Reading a nanobody interface through its substitutions

A small patch of protein surface crowded with charged and polar groups is awkward to bind, because any group that gives up contact with water needs something in return. The target here, an Arm DNA-binding domain-containing protein from Flavobacteriaceae, presents such a patch: strands and loops rich in lysine, arginine and serine, with some acidic and hydrophobic side chains among them.

The target sequence is: MKTNQTFTVIFFTRKSRSVQNLLSIYVRITILGKRAEISLKRKIDAGQWDCIKGRGKGRSEEIRNLNAYLDQVQAKLLQCHSQLVHEDKIVSSNAIKTRFLGEDEVSRTLMDLELATKNGTKS

The starting binder is a nanobody of 116 residues: QLQLVESGGGLVQAGGSMRLSCAASGSISGSVIGWHRQAPGKQRELVAAISDVKTSYDDSVKGRFTISRDNTKNTVYLQMNSLKVEDTAVYYCAREIWDYDGGFYWGQGTQVTVSS

Numbering is sequential along each chain and follows no antibody scheme. All structures and binding effects described here are computed predictions, not laboratory measurements.

At the start, the binder's three variable loops, CDR1, CDR2 and CDR3, all reach the target. CDR1 meets the target's Lys43, on a strand. CDR2 lies against the target loop that runs from Ser16 to Asn21 and against nearby strand residues, while CDR3 spans the beginning of that loop and the strand bearing Tyr26. Each trial makes its substitutions in the running best, initially the starting design, and is compared with it.

Trial 1 is E96W+F104W, both in CDR3. The binder's Glu96 hydrogen-bonds to the target's Ser16 and Ser18 and to the backbone of Arg17 and Ser18, while its Phe104 rests against that arginine. The pair may render the binder less potent than the running best, the model predicts. No reliable bound structure emerges, so new contacts are unknown. A bulky indole probably cannot replace a carboxylate that accepts hydrogen bonds, though either substitution could contribute.

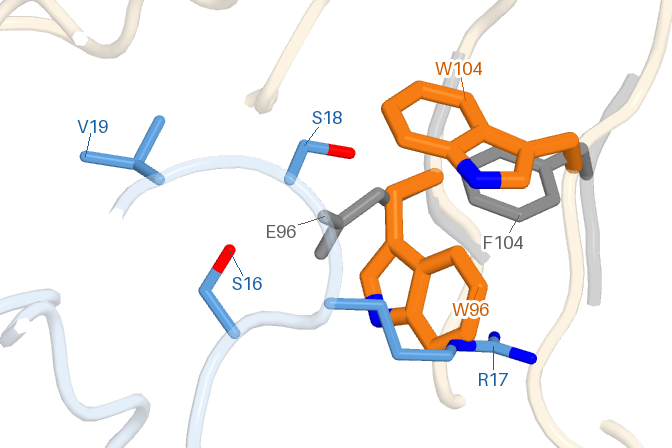
E96W+F104W on the earlier pose, with old side chains gray, new ones orange and the target's Ser16 to Val19 blue. Here and below, any dashes link polar atoms that lie close in one sampled model; the text follows the consensus of the predictions, so the two can differ.

Trial 2 is S56I+D99S. Ser56 in CDR2 touches the target's Val19 and hydrogen-bonds to its Gln20 backbone; Asp99 in CDR3 only grazes the target's Ser39. By the model's reckoning, the variant is a weaker binder than the running best. Its placement is uncertain, but isoleucine adds bulk and has no hydroxyl to offer the loop, a plausible cost.

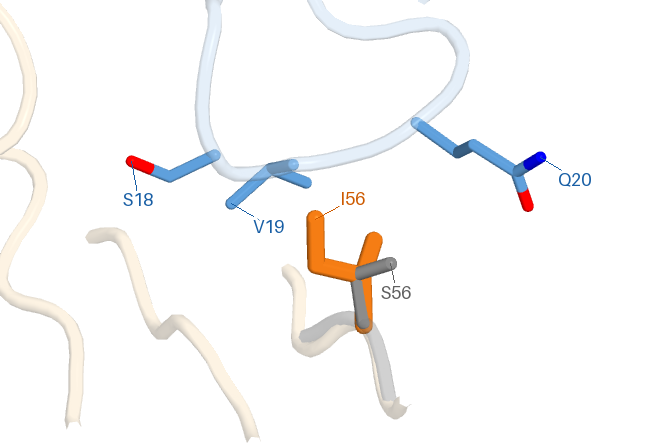
S56I on the earlier pose, beside the target's Ser18, Val19 and Gln20.

Trial 3 is S51L+W98N. Ser51 in CDR2 brushes the target's Leu22. Trp98 in CDR3 lies against the target's Ser16, Ser24 and Lys43, and its backbone hydrogen-bonds to Tyr26. When the pair is modeled, the complex is destabilized, and no dependable arrangement appears. Asparagine is probably too small to cover the surface that tryptophan spans, although the leucine may also matter.

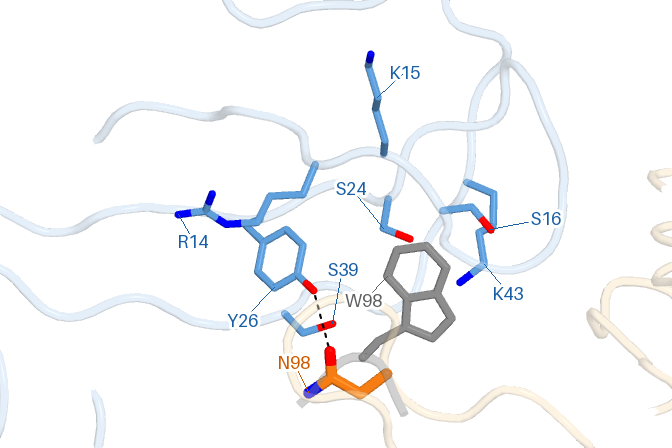
W98N among target residues including Ser16, Ser24, Tyr26 and Lys43.

Trial 4 is A49N+D99R. Ala49 in CDR2 sits against the target's Ser18, and the binder's Asp99 lies at the fringe, by the target's Ser39. The variant shows poorer predicted binding. With no trustworthy structure, crowding at position 49 cannot be told apart from the effect of reversing the charge at 99 near a basic surface.

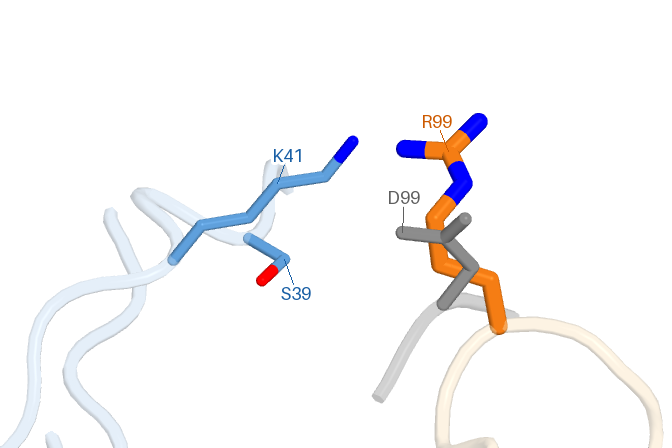
D99R on the earlier pose, near the target's Ser39 and Lys41.

Trial 5 is V53K+D99R. Val53 in CDR2 nestles against the target's Leu22 and Lys43, while the binder's Asp99 has only its glancing contact. The variant is expected to lose affinity, and the model cannot place it with confidence. Both substitutions add positive charge near target lysines, so repulsion is a reasonable guess, as is the loss of valine's nonpolar fit.

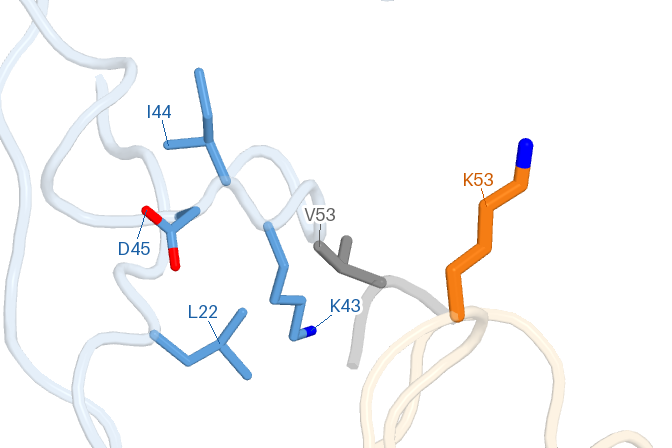
V53K on the earlier pose, with the target's Leu22, Lys43, Ile44 and Asp45.

Trial 6 is G30D+V32I, in CDR1. The backbone of the binder's Gly30 hydrogen-bonds to the target's Lys43, and its Val32 leans on the same lysine. The prediction is that the pair may render the binder far more potent than the running best. Asp30 keeps the backbone bond and touches the target's Lys41, while Ile32 reaches the target's Leu22 as well as Lys43. In CDR2, Ser51 now contacts that lysine and Asp52 forms a salt bridge with it. Extra negative charge and a longer hydrophobic side chain both plausibly suit lysines flanked by leucine, but their shares are unknown. This variant becomes the running best.

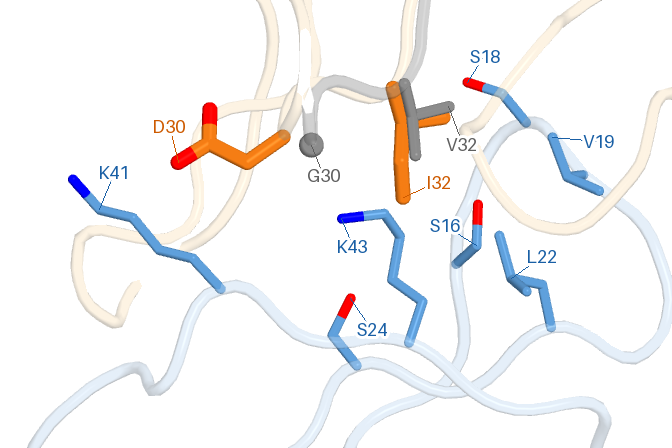
G30D+V32I with target residues including Leu22, Lys41 and Lys43.

Trial 7 is S56A. In the running best, the binder's Ser56 rests against the target's Val19. By the model's reckoning, the alanine variant is a weaker binder. Ala56 still touches Val19, so the contacts do not explain the difference. The hydroxyl may have a polar role, as the starting design's hydrogen bond to the target's Gln20 suggests.

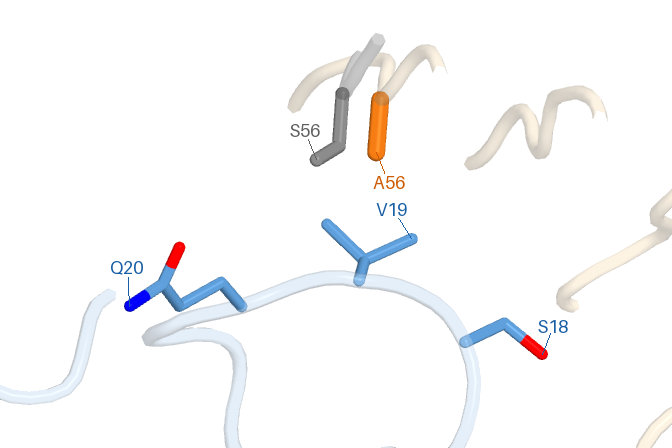
S56A beside the target's Ser18, Val19 and Gln20.

Trial 8 is K54L+G102A. Lys54 in CDR2 touches the target's Val19 and Asn21, hydrogen-bonds to its Gln20 backbone and forms a salt bridge with its Asp45. Gly102 in CDR3 skims the target's Arg17. When the pair is modeled, the complex is stabilized. Leu54 lies against the target's Asn21, Leu22 and Asp45, while Ala102 makes no lasting contact. The binder's Val53 now reaches the target's Ile44, and its Ser56 bonds to the target's Ser18 backbone. An exposed salt bridge is often worth little in water, so closer packing may outweigh its loss, though the alanine could also help. Both substitutions are carried forward.

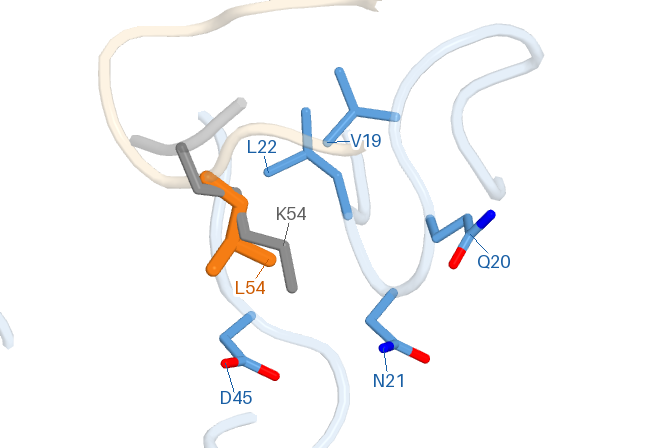
K54L with the target's Val19, Gln20, Asn21, Leu22 and Asp45.

Trial 9 is A49D+E96N. The binder's Ala49 abuts the target's Ser18, and its Glu96 hydrogen-bonds along the target loop from Ser16 to Ser18. The variant shows much poorer predicted binding, with no credible bound geometry. Asparagine is shorter than glutamate and neutral, so it probably cannot maintain that network, and aspartate may fit badly where a methyl group sat.

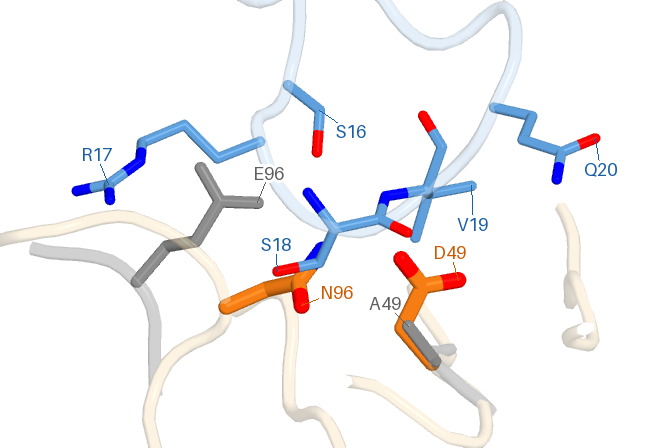
A49D+E96N on the earlier pose, along the target's Ser16 to Gln20.

Trial 10 is T55P. Thr55 in CDR2 makes only marginal contact with the target's Val19. The variant is predicted to lose a great deal of affinity, and its position on the target is unresolved. So faint a contact hardly explains this. Proline removes a backbone NH and restricts the chain, which may distort the segment carrying the binder's Leu54 and Ser56.

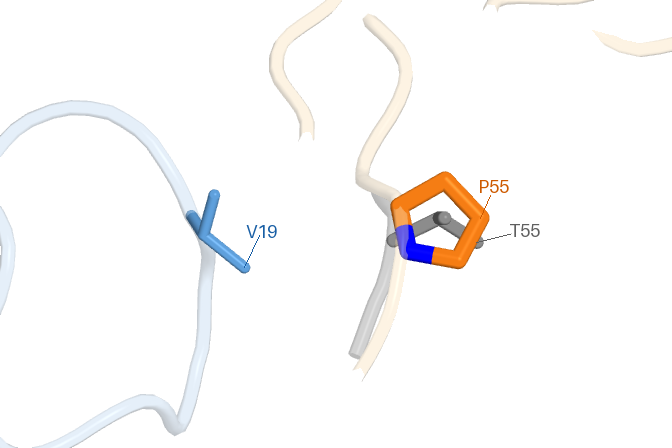
T55P next to the target's Val19.

Trial 11 is D30G+D99R. The binder's Asp30 bonds through its backbone to the target's Lys43, and its Asp99 just reaches the target's Ser39. In the model, these substitutions may render the binder far less potent than the running best. Gly30 keeps the backbone bond, and Arg99 finds no steady partner. CDR2, however, loses the Ser51 contact and Asp52 salt bridge with the target's Lys43, and the Val53 contact with its Ile44. The Lys43 contacts first appeared alongside Asp30, suggesting that it helps organize this region, but the arginine prevents a clean attribution.

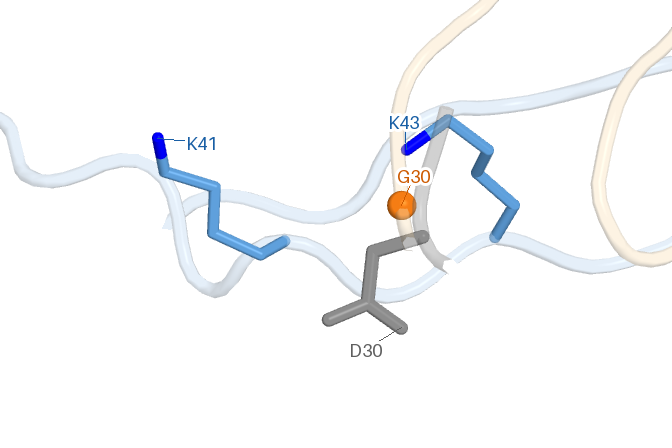
D30G with the target's Lys41 and Lys43.

Trial 12 is A49I, which alone replaces the binder methyl group lying against the target's Ser18. By the model's reckoning, the variant is a much weaker binder than the running best. No reliable structure is available. Polar, acidic and now hydrophobic replacements have all accompanied predicted losses, so lack of room is the simplest common explanation.

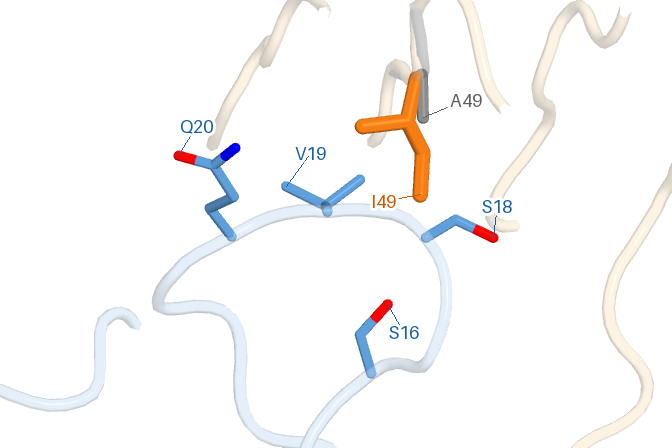
A49I on the earlier pose, facing the target's Ser16, Ser18, Val19 and Gln20.

Trial 13 is E96T+D101Q, in CDR3. Glu96 holds the target's Ser16 to Ser18 through hydrogen bonds, whereas Asp101 only brushes the target's Arg14 and Arg17. When the pair is modeled, the complex is strongly destabilized and its geometry becomes uncertain. Threonine probably lacks the reach of glutamate, and both substitutions remove negative charge near arginine.

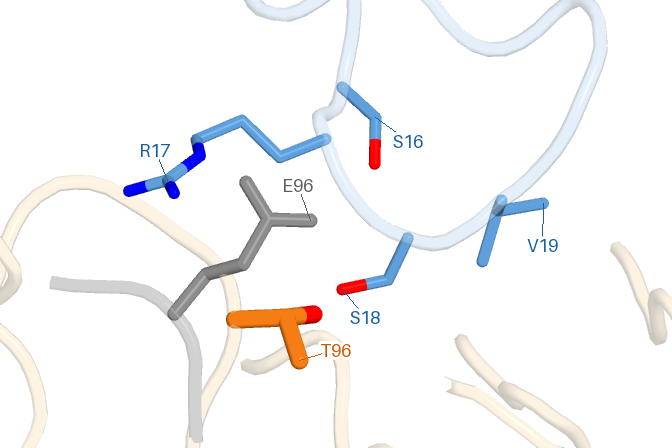
E96T on the earlier pose, beside the target's Ser16 to Val19.

Trial 14 is S56Y+F104T. The binder's Ser56 bonds to the target backbone at Ser18 and Gln20 and touches Val19; its Phe104 lies along the target's Arg17. The variant shows far poorer computed binding and cannot be placed reliably. Tyrosine has a hydroxyl but likely holds it too far out to mimic serine, while threonine offers the arginine no aromatic face.

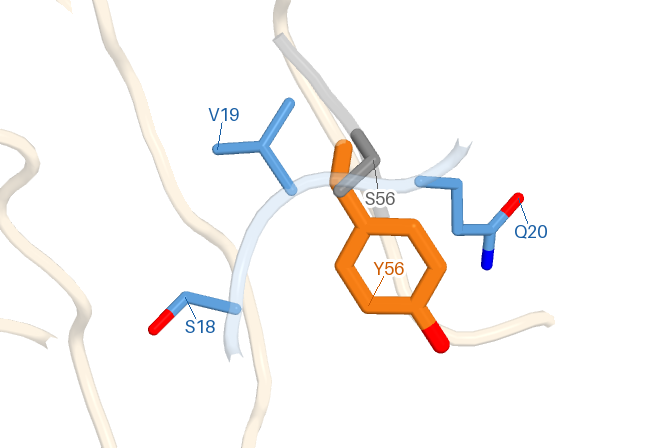
S56Y on the earlier pose, with the target's Ser18, Val19 and Gln20.

Trial 15 is V53S+D99V. The binder's Val53 fits against the target's Leu22, Lys43 and Ile44, and its Asp99 grazes the target's Ser39. The variant is expected to lose much of its affinity. The binder shifts, leaving Ser53 without a steady contact and Val99 just touching the target's Tyr26. In CDR3, Trp98 gains packing with that tyrosine and Ala102 engages the target's Arg17. In CDR2, Asp52 loses its salt bridge and Leu54 leaves the target's Asn21 and Leu22. This suggests that a small polar residue cannot anchor CDR2 as valine does, although D99V may contribute.

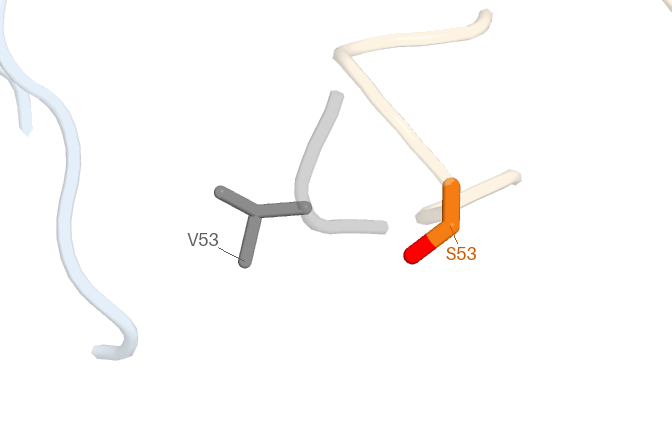
V53S with the old binder laid onto the new pose, and no target residue near enough to draw.

Trial 16 is I97P. Ile97 lies in CDR3 between Glu96 and Trp98 and has no persistent contact with the target. The substitution may render the binder more potent than the running best, according to the model. Pro97 itself only skims the target's Arg17, but the binder's Tyr100 gains a hydrogen bond to the target's Arg14, and its Ala102 backbone gains one to Arg17. Proline probably favors a loop shape that presents these residues well, so the same restriction can have opposite effects at positions 55 and 97. Pro97 joins the running best.

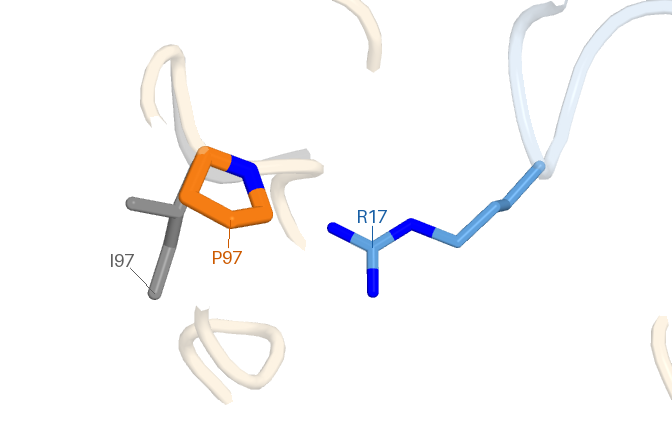
I97P near the target's Arg17.

Trial 17 is V53Y+F104Q. The binder's Val53 contacts the target's Leu22, Lys43 and Ile44, and its Phe104 covers the target's Arg17. By the model's reckoning, the variant is a far weaker binder, and it sits differently on the target. Tyr53 lies against the target's Arg42 and Lys43 and bonds to the Lys43 backbone, while Gln104 scarcely reaches the target's Ser18. The new contacts apparently do not repay the loss of the earlier fit, and either substitution could drive the rearrangement.

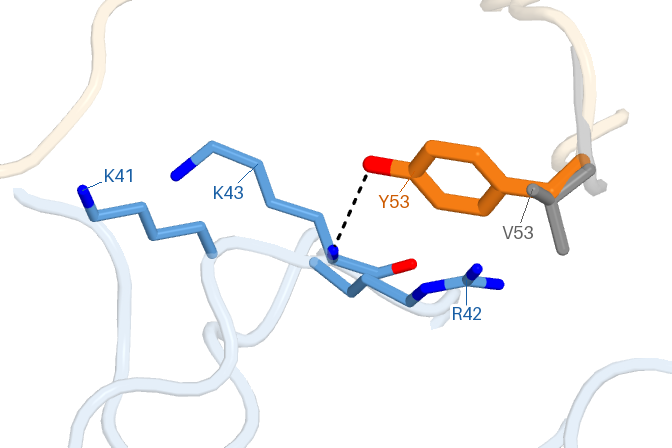
V53Y with the old binder laid onto the new pose, by the target's Lys41, Arg42 and Lys43.

Trial 18 is E96L. The binder's Glu96 lies against the target's Ser16 and Arg17 amid its hydrogen bonds to that loop. When leucine is modeled there, the complex is greatly destabilized, with no dependable structure. This substitution isolates position 96. Leucine offers similar bulk but no polar group, and together with the tryptophan, asparagine and threonine variants it points to a need for a carboxylate at the proper reach.

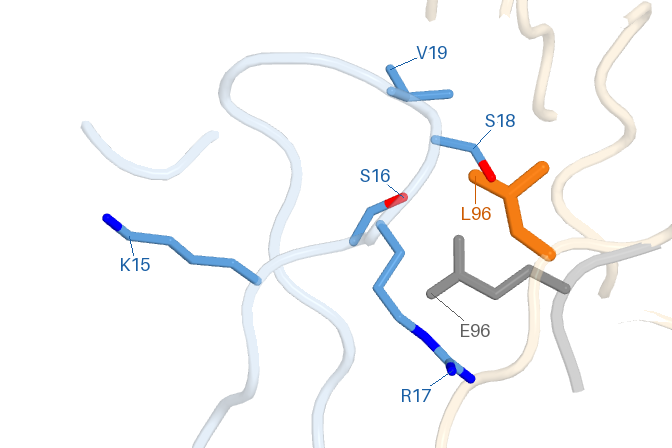
E96L on the earlier pose, with the target's Lys15 to Val19.

Trial 19 is S56L+P97E. The binder's Ser56 bonds to the target backbone at Ser18 and Gln20 and touches Val19 and Gln20, while its Pro97 lightly meets the target's Arg17. The variant shows much poorer predicted binding, and its contacts cannot be assigned. Leucine cannot make serine's side-chain hydrogen bonds, and removing proline may loosen CDR3; an acid near the arginine evidently does not compensate.

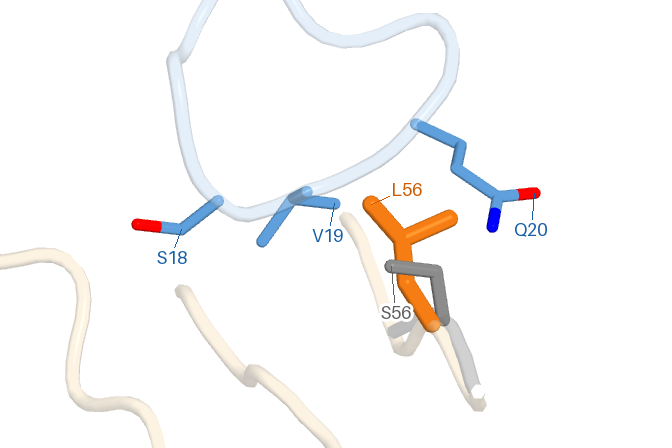
S56L on the earlier pose, beside the target's Ser18, Val19 and Gln20.

The best design overall is the trial 16 variant, which carries G30D+V32I+K54L+I97P+G102A and is predicted to bind far better than the start, with a confidently modeled interface. Its sequence is: QLQLVESGGGLVQAGGSMRLSCAASGSISDSIIGWHRQAPGKQRELVAAISDVLTSYDDSVKGRFTISRDNTKNTVYLQMNSLKVEDTAVYYCAREPWDYDAGFYWGQGTQVTVSS

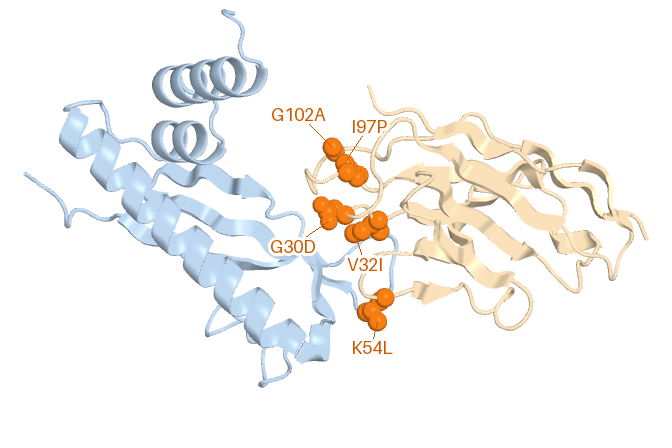
The final complex, with the target pale blue, the binder pale orange and side chains that differ from the start as orange spheres.

The predictions favor a binder that meets the target's Ser16 to Gln20 with closely fitted side chains: glutamate at 96 and serine at 56 for hydrogen bonds, and a small alanine at 49. Around the target's Leu22 and Lys43, they favor medium-sized aliphatic residues on the binder (Ile32, Val53 and Leu54), flanked by its acidic Asp30 and Asp52. In CDR3, proline is preferred at 97, in a loop whose aromatic residues cover more of the target: Trp98 meets the target's Tyr26 and Lys41, Tyr100 its Phe12, Arg14, Tyr26 and Glu37, and Phe104 its Arg17.

Single substitutions argue against enlarging the binder's Ala49, putting proline at 55, removing the hydroxyl at 56 or giving up the carboxylate at 96. Less directly, since the evidence comes from pairs, the predictions also disfavor bulk at 56, a polar, charged or aromatic residue at 53, arginine at 99, and the replacement of Trp98 or Phe104.